Mutations in an antibody Fv modelled against signal transduction protein TRAP

Target, signal transduction protein TRAP: MYVVTNRIKMKKGFAEKLAPMFTKGGALQEMKGFIKVETWNMQDIEEHDELHVNMWWEELEDFEVWKNSDAFKQAHNHGGDSNKDKGESPMLGSEIAIAKVETTIEPK

Starting Fv: VH: QVQLQESGPGLVKPSETLSLTCTVSGFSNSSNFWSWIRQPPGKGLEWIGYILNSGTNYFHSPLKSRVTISVDTSKNQFSLKLSSVTAADTAVYYCAKIDYILSIAPLIVLALDYWGQGTLVTVSS VL: DIQMTQSPSSLSASVGDRVTITCRASENIDQYLAWYQQKQGKAPKLLLYAGDILEDGVPSRFSGSGSGTDYTLTISSLQPEDFATYFCQHTYSTPYTFGQGTKLEIK

Structure prediction before any mutation:
């Protein structure tokens, strides 16, 4: 099981407002191996907001199929940075991380 | 500051091709997503379609068979061609920048944040 | 395609009035909504996006609210420069259609 994360820096106050847009329903929900998307509003940051968009996939190859779908390709084939220029935009920057879930414990 | 300006002929004869160019200045490396909109005189706004710098595009279905949008990144320009025009294609044509957030989930389109001033194209014999 | 229906089509109000314009989508658009102001003979100008986020440089008397299919633009105290036509637009899925517009006239 894999977690693919987009770590998004935002101007103060914007993570809570924009979070609902990152969990939009649609074609993603029908993809093989898709488990969930969850947004994390990162706490204890004074200078800015930071929203983490986390996707859980059964296999990393299932995420690669999503990346190569027509729905996703429209966003990837733009030839530039993923976010608006940093001055006046609520978006300050982003980066992607991929992790494998090694172990889990849950309540009884 | 991103600025957009439409250019092209203001008069087009029926059955010919309407051709417009949008020139972008103040462009940043994050400006990759462009749109055309039109507004018939005294009427509402009609979204035509979009293009990315990569060439990926979408056109609203009533126009799809007649419309081409293209991009020339070396000139900071993108273009609209609409073939076989009629009087119904008379409108003010706007180019605009699409504001968006790339997401590993669905693409997030926010708004049209910068608009050109618009250019009237009249279809008349 | 998602249809956007604005109400009212036109209204008259006085300087200082509170004005409310509504926009209804034919299906859920999850805050994927922008509002534009268009003055006579000018290009539209972005006022709000994501349902309720104010664009930089837009006066705070403009605000947005709503969820799901029903959204509202409010001008808390109408000014002479607010005389314009207002459009909503969804950006949930292609095509990104506009409402038909609301013409705001000052008495």

The site included two helical regions of TRAP, around Met21 and Phe22 and around Gln74 and Ala75, and strands bearing Asn6, Met55 and Ile96. The long heavy-chain CDR-H3 loop reached the strands, while the light chain lay along target residues Phe14 to Lys24. Numbering is sequential along each chain and follows no antibody scheme. All structures and binding outcomes here were computed, not measured. Each mutant was compared with the reference, the best design up to that point.

The first mutant changed heavy-chain Leu110 to Arg in CDR-H3 and light-chain Asp52 to Trp in CDR-L2. The leucine had rested against target Met21, and the aspartate had grazed target Lys17. Predicted binding was much weaker, and the starting design remained the reference. No reliable pose emerged. A charge beside the nonpolar methionine may have been costly, although the bulky tryptophan could also have contributed.

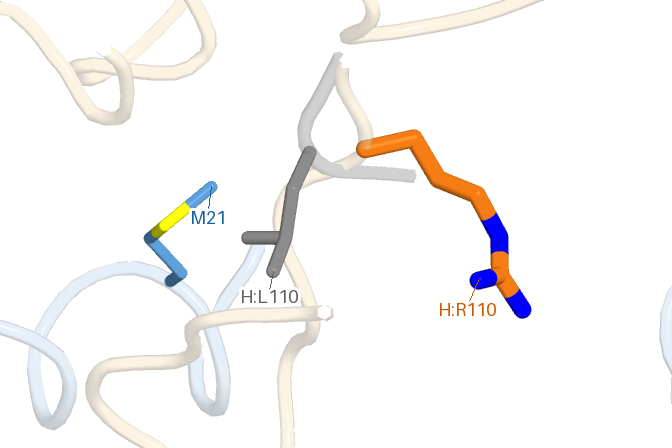
Heavy-chain Leu110 to Arg, overlaid on the reference pose beside target Met21, with the old side chain gray, the new one orange and the target blue. Only one of the repeated predictions is pictured each time, with dashes for its possible hydrogen bonds; a bond that most other predictions lack is treated as absent in the text.

The next mutant changed light-chain Tyr32 to Trp in CDR-L1 and Ile53 to Leu in CDR-L2. The tyrosine had touched target Met21 and Lys24 and hydrogen-bonded to the Met21 backbone, while the isoleucine had covered target Phe14, Lys17 and Leu18. The pair ranked far worse and was discarded. The complex could not be modelled confidently, so no contacts explained why such conservative mutations fared badly.

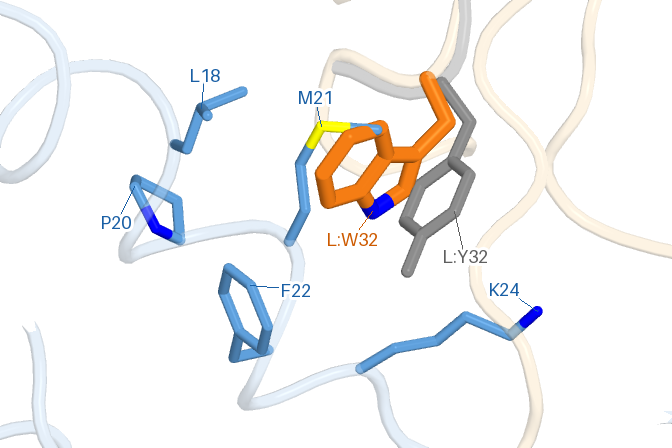
Light-chain Tyr32 to Trp, overlaid on the reference pose near target Met21, Phe22 and Lys24.

Heavy-chain Tyr100 to Arg was then paired with light-chain Tyr32 to Thr. Tyr100, in CDR-H3, had only brushed target His78, Asp81 and Ser82, whereas Tyr32 lay against target Met21 and Lys24. Predicted affinity decreased sharply, and neither mutation was kept. The pose was again uncertain. Threonine may have been too small to replace an aromatic ring, but its effect could not be separated from the arginine's.

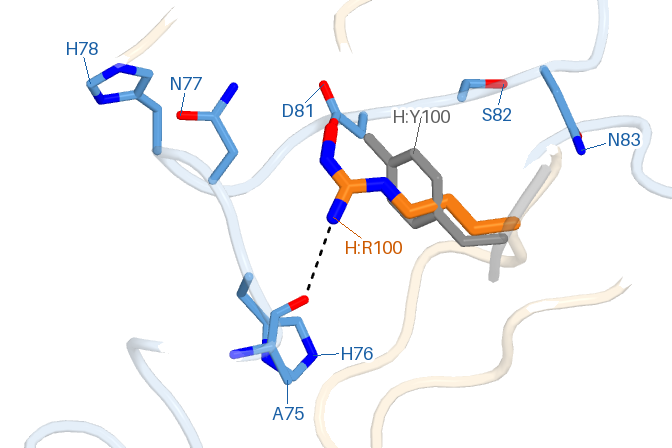
Heavy-chain Tyr100 to Arg near target His78, Asp81 and Ser82.

The fourth mutant combined heavy-chain Asn53 to Arg, Pro106 to Gln and Ile108 to Val with light-chain Ile53 to Leu. Asn53, in CDR-H2, had no steady contact. In CDR-H3, Pro106 had touched target Lys24, and Ile108 target Met21 and Phe22. Light-chain Ile53 had met target Phe14, Lys17 and Leu18. Predicted binding was improved, making this the reference. Gln106 added contact with target Phe22, and the backbone of heavy-chain Ile104 gained a hydrogen bond to target Asn6. Val108 and Leu53 kept their predecessors' partners, and Arg53 made no lasting contact. Removing proline may have let the loop settle better, though no mutation was tested alone.

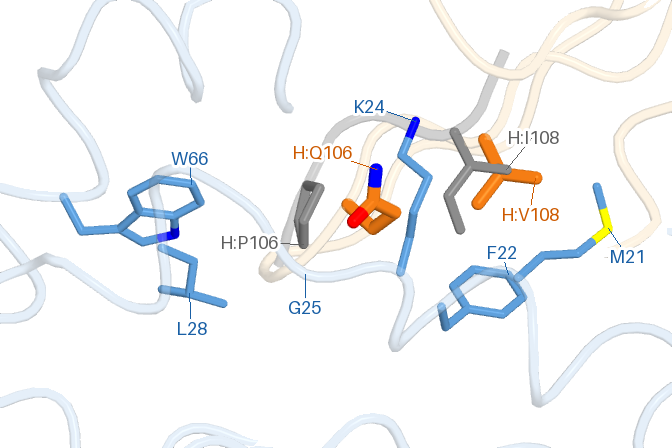
Heavy-chain Pro106 to Gln and Ile108 to Val near target Met21, Phe22 and Lys24.

Heavy-chain Ile104 to Leu came next, with light-chain Leu53 to Thr. Ile104, at the CDR-H3 tip, had contacted target Val4, Thr5, Asn6, Met55 and Ile96, and Leu53 had covered target Phe14, Lys17 and Leu18. Predicted binding was essentially unchanged, and the reference stood. Leu104 kept the backbone hydrogen bonds to target Asn6 and Trp66 and sat against Phe63, Phe72 and Ile96. Heavy-chain Ser103 and Ala105 reached target Asn6 and Met55, respectively, but Thr53 retained only target Phe14. Gains at the tip may have offset the light chain's losses.

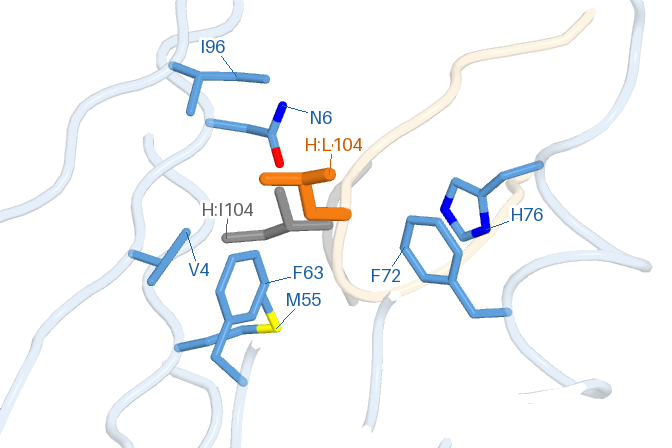
Heavy-chain Ile104 to Leu among target Asn6, Met55, Phe63, Phe72 and Ile96.

Heavy-chain Ile104 to Leu was also combined with light-chain Tyr32 to Trp, altering the residues on the target's strands and on its Met21 and Lys24. This mutant ranked better and became the reference. Leu104 again met target Phe63, Phe72 and Ile96, while Trp32 kept both neighbours but lost the hydrogen bond to Met21. Better nonpolar packing at either position was a plausible cause. Light-chain Trp32 and Leu53 had ranked far worse together in the starting design, so their effect appeared to depend on the heavy chain.

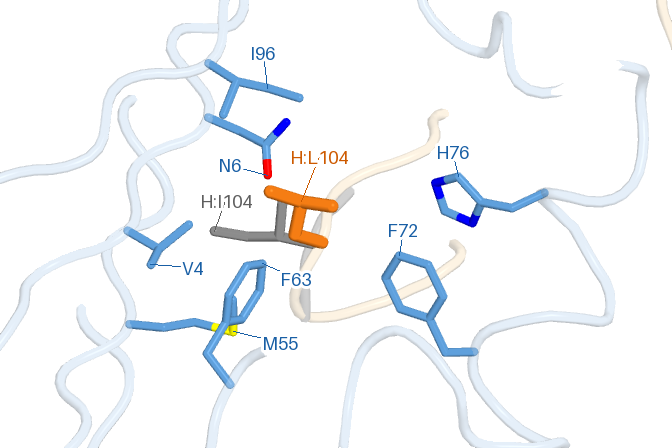
Heavy-chain Ile104 to Leu with target Val4, Phe63, Phe72 and Ile96.

The seventh mutant carried heavy-chain Leu107 to Ile and light-chain Asp30 to Ile and Ser93 to Asp. Leu107 had touched target Ala75, Asp30 had no steady partner, and Ser93, in CDR-L3, had skimmed target Lys24. Predicted binding was reduced, and the set was dropped. Ile107 added target His78, Ile30 reached target Pro20, and Asp93 formed a salt bridge with Lys24. These added contacts did not explain the decline.

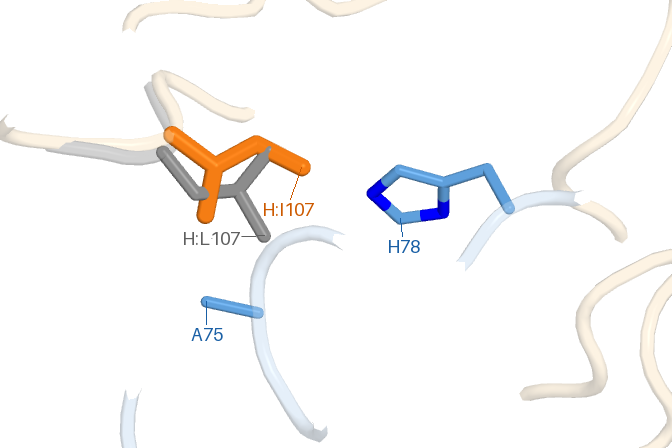
Heavy-chain Leu107 to Ile beside target Ala75 and His78.

Another mutant changed heavy-chain Asn32 to Tyr, Leu104 to Trp and Gln106 to Thr, plus light-chain Tyr92 to Gln. On the target, Asn32 had touched His78, Leu104 the Phe63, Phe72 and Ile96 pocket, Gln106 Phe22 and Lys24, and Tyr92 Lys24. It ranked far worse and was set aside. No dependable pose was found. Tryptophan may have overfilled the pocket, but any of the mutations could have been responsible.

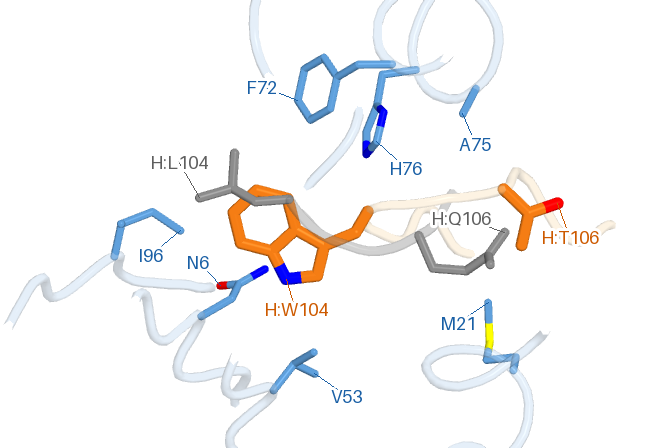
Heavy-chain Leu104 to Trp and Gln106 to Thr near target Asn6, Met21, Phe72 and Ile96.

Heavy-chain Asp99 to Leu and Leu102 to Asn, both in CDR-H3, were tested with light-chain Ser93 to Asp. Asp99 had sat near the like charge of target Glu88, Leu102 against target His76 and Ser82, and Ser93 at the edge of target Lys24. Predicted affinity increased, and all three were carried forward. Leu99 touched target Pro90, Asn102 hydrogen-bonded to the target Asn77 backbone, and Asp93 formed its salt bridge with Lys24. Heavy-chain Tyr100 and light-chain Asp56 gained hydrogen bonds to target Asn77 and Ser89, respectively. Relief of charge repulsion and better polar pairing may both have helped.

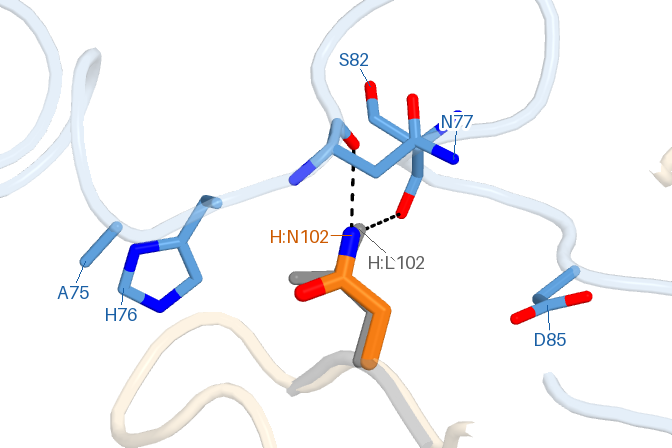
Heavy-chain Leu102 to Asn near target His76, Asn77 and Ser82.

The tenth mutant changed heavy-chain Ala105 to Ile and Leu107 to Thr, and light-chain framework Tyr49 to Arg. On the target, Ala105 had contacted Val37 and Met55, Leu107 Ala75 and His76, and Tyr49 Phe14 and Pro90. Predicted binding was greatly reduced, leaving the reference in place. Ile105 met target Phe22, Val53 and Met55, but Thr107 made only glancing contact, and Arg49 lost Pro90 and approached target Lys11. Hydrogen bonds to target Gln74 and Asn77 also disappeared. Repulsion and lost contacts probably outweighed any gain.

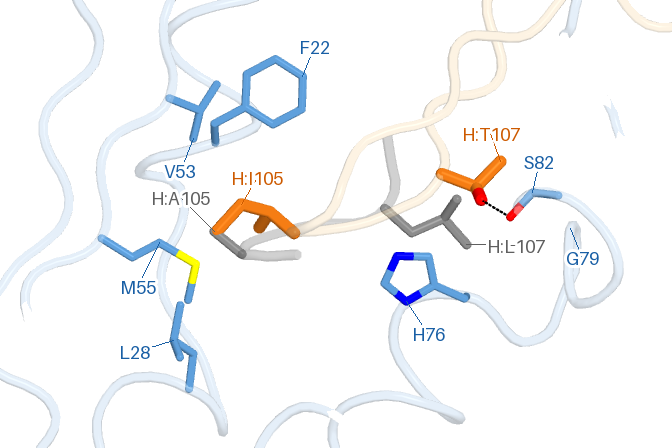
Heavy-chain Ala105 to Ile and Leu107 to Thr near target Phe22, Val53, Met55 and His76.

Heavy-chain Ser31 to Pro was next paired with heavy-chain Leu110 to Glu. Ser31, in CDR-H1, had no steady contact, whereas Leu110 had spanned target Met21 and Pro90. The mutant ranked far worse and was not retained. The pose shifted, Glu110 only grazed target Leu18, and heavy-chain Leu99 lost Pro90. As with arginine earlier, a charge seemed poorly suited to this nonpolar patch.

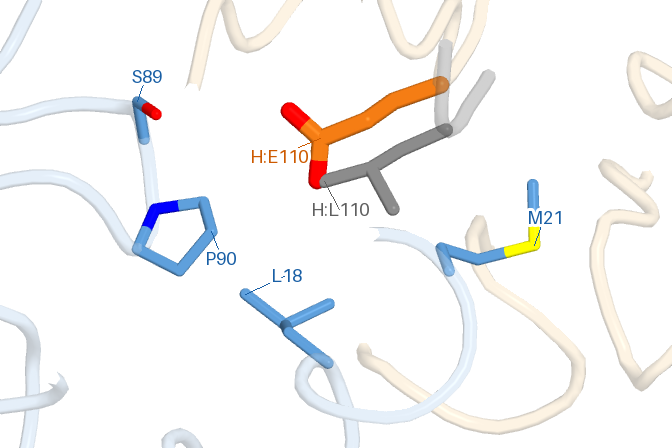
Heavy-chain Leu110 to Glu near target Leu18, Met21 and Pro90.

The twelfth mutant combined heavy-chain Leu104 to Tyr, Val108 to Met and Leu110 to Phe with light-chain Trp32 to Tyr. Leu104 had occupied the target's Phe63, Phe72 and Ile96 pocket, and the others had all bordered target Met21. Predicted binding was much weaker, so the reference stayed. Tyr104 exchanged target Phe72 for Lys67 and lost the backbone bond to Asn6. Met108 kept the same partners, Phe110 added target Leu18, and Tyr32 regained its bond to Met21. Hydrogen bonds to target Gln74 and Asn77 were lost, suggesting that the bulkier CDR-H3 fitted less well.

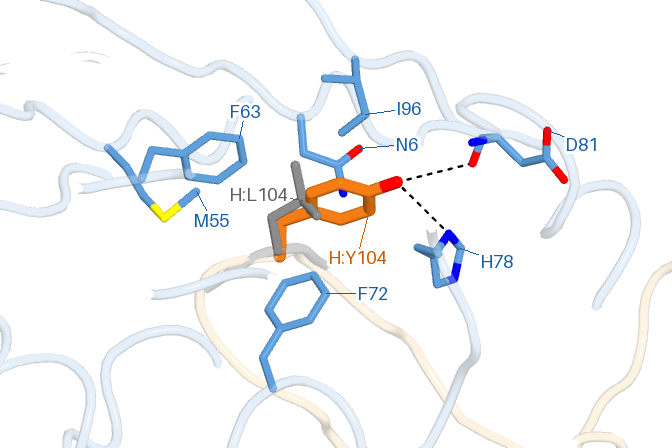
Heavy-chain Leu104 to Tyr among target Asn6, Phe63, Phe72 and Ile96.

Heavy-chain Asn102 to Asp was then tested with light-chain Gln31 to Asn. Asn102 had bonded to the target Asn77 backbone, and Gln31 had brushed target Met21. Predicted binding was stronger, and this mutant became the reference. Asp102 hydrogen-bonded to target His76 and the backbones of Asn77 and His78, while Asn31 remained peripheral. Heavy-chain Arg53 now engaged Asn77, although heavy-chain Tyr50 and Ser103 lost contacts. A carboxylate accepts hydrogen bonds well from backbone amides, making Asp102 the likelier contributor, though it was not isolated.

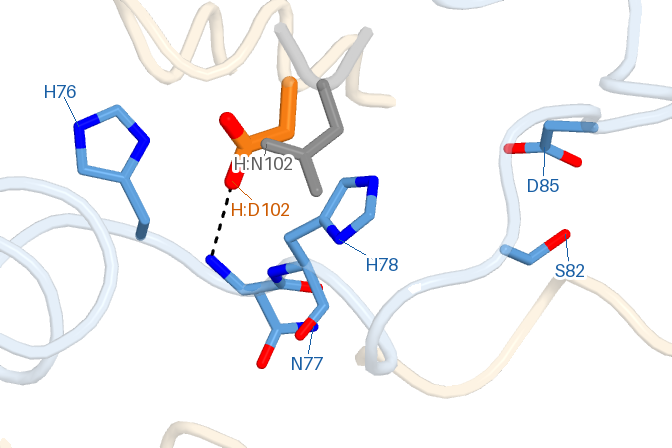
Heavy-chain Asn102 to Asp beside target His76, Asn77 and His78.

The following mutant changed heavy-chain Ser30 to Gly and Leu110 to Asn. Ser30 had hydrogen-bonded to target Asp85, and Leu110 had lain against target Met21 and Pro90. Predicted affinity decreased, and both mutations were dropped. Gly30 made no steady contact, and Asn110 scarcely reached target Leu18 and Met21. The lost bond, the lost nonpolar packing or both could have accounted for this.

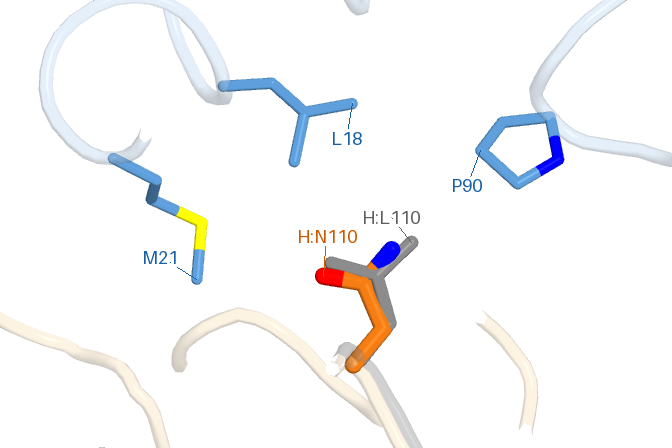
Heavy-chain Leu110 to Asn near target Leu18, Met21 and Pro90.

Light-chain Tyr49 to Ser and Asp93 to Trp replaced a ring resting on target Phe14 and Pro90 and a charge paired with target Lys24. The mutant ranked worse and was discarded. Ser49 had no lasting contact, and Trp93 lay against Lys24 without a salt bridge. The new packing apparently did not make up for these losses.

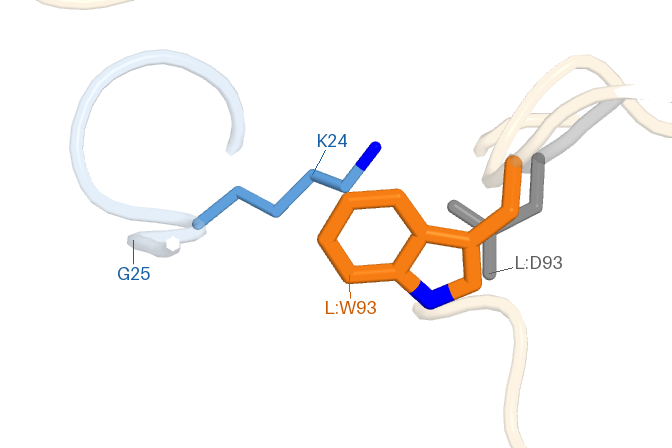
Light-chain Asp93 to Trp beside target Lys24 and Gly25.

Heavy-chain Arg53 to Pro, Tyr58 to Glu and Asp102 to Pro were tried together. On the target, Arg53 had hydrogen-bonded to Asn77, Tyr58 to the Gln74 backbone, and Asp102 to His76, Asn77 and His78. Predicted binding was weaker, and the reference was kept. Pro53 merely touched target Asn77, Pro102 met target Met91, and Glu58 had no steady partner. Loss of the hydrogen-bond network was the likely cause.

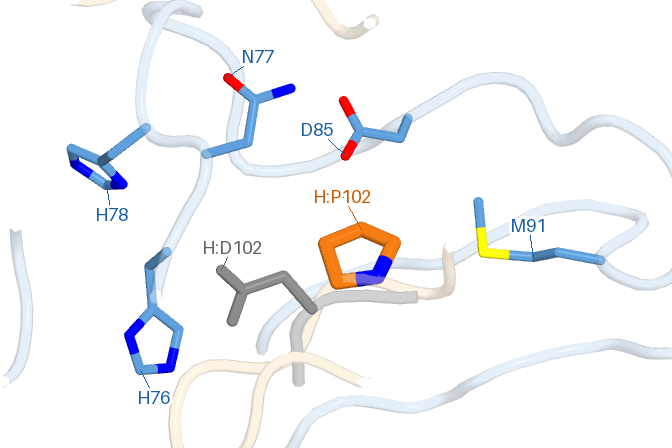
Heavy-chain Asp102 to Pro near target His76, Asn77, His78 and Met91.

Heavy-chain Asn32 to Thr was combined with heavy-chain Tyr58 to Lys. Asn32 had grazed target Asn77, and Tyr58 had bonded to the target Gln74 backbone. Predicted binding was about the same, and neither mutation was adopted. Thr32 and Lys58 only brushed those residues, suggesting that the Tyr58 bond was dispensable.

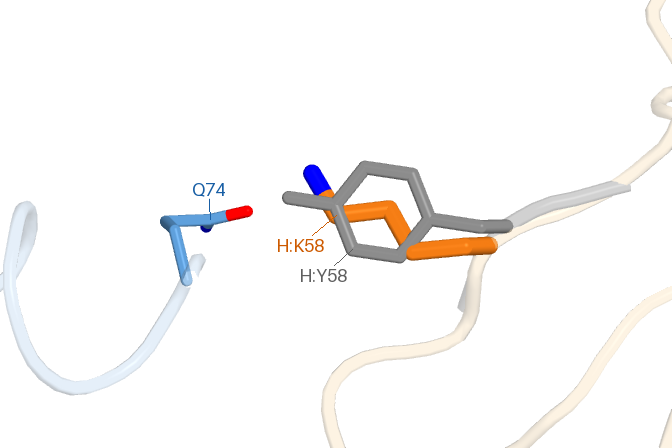
Heavy-chain Tyr58 to Lys beside target Gln74.

The best design overall was the thirteenth mutant, which ranked far better than the start and had a confidently predicted interface. It carried heavy-chain Arg53, Leu99, Asp102, Leu104, Gln106 and Val108, and light-chain Asn31, Trp32, Leu53 and Asp93.

Final Fv: VH: QVQLQESGPGLVKPSETLSLTCTVSGFSNSSNFWSWIRQPPGKGLEWIGYILRSGTNYFHSPLKSRVTISVDTSKNQFSLKLSSVTAADTAVYYCAKILYIDSLAQLVVLALDYWGQGTLVTVSS VL: DIQMTQSPSSLSASVGDRVTITCRASENIDNWLAWYQQKQGKAPKLLLYAGDLLEDGVPSRFSGSGSGTDYTLTISSLQPEDFATYFCQHTYDTPYTFGQGTKLEIK

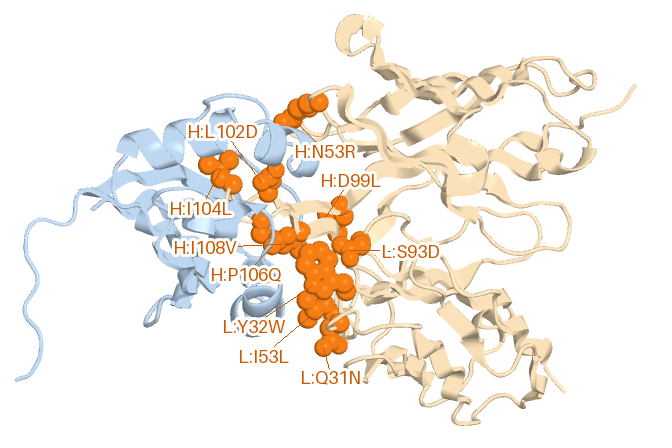
The final complex, with the target pale blue, the binder pale orange and side chains that differ from the start as orange spheres.

Although mutations were always tested in groups, the predictions favored a CDR-H3 with moderately sized nonpolar side chains. Heavy-chain Leu104 sat against target Phe63, Phe72 and Ile96, while heavy-chain Leu99, Ile101, Val108 and Leu110 covered target Met21, Phe22, Pro90 and Met91. Along target His76 to His78, they favored hydrogen-bonding partners, supplied by heavy-chain Asp102 and Arg53. In the light chain, they favored an aromatic residue at 32 against target Met21 and Lys24, Tyr49 and Leu53 over target Phe14, and an acid at 93 opposite Lys24. They disfavored mutants with charged or polar residues at heavy-chain 110, large aromatics at heavy-chain 104, prolines at heavy-chain 53 and 102, or a positive charge near target Lys11.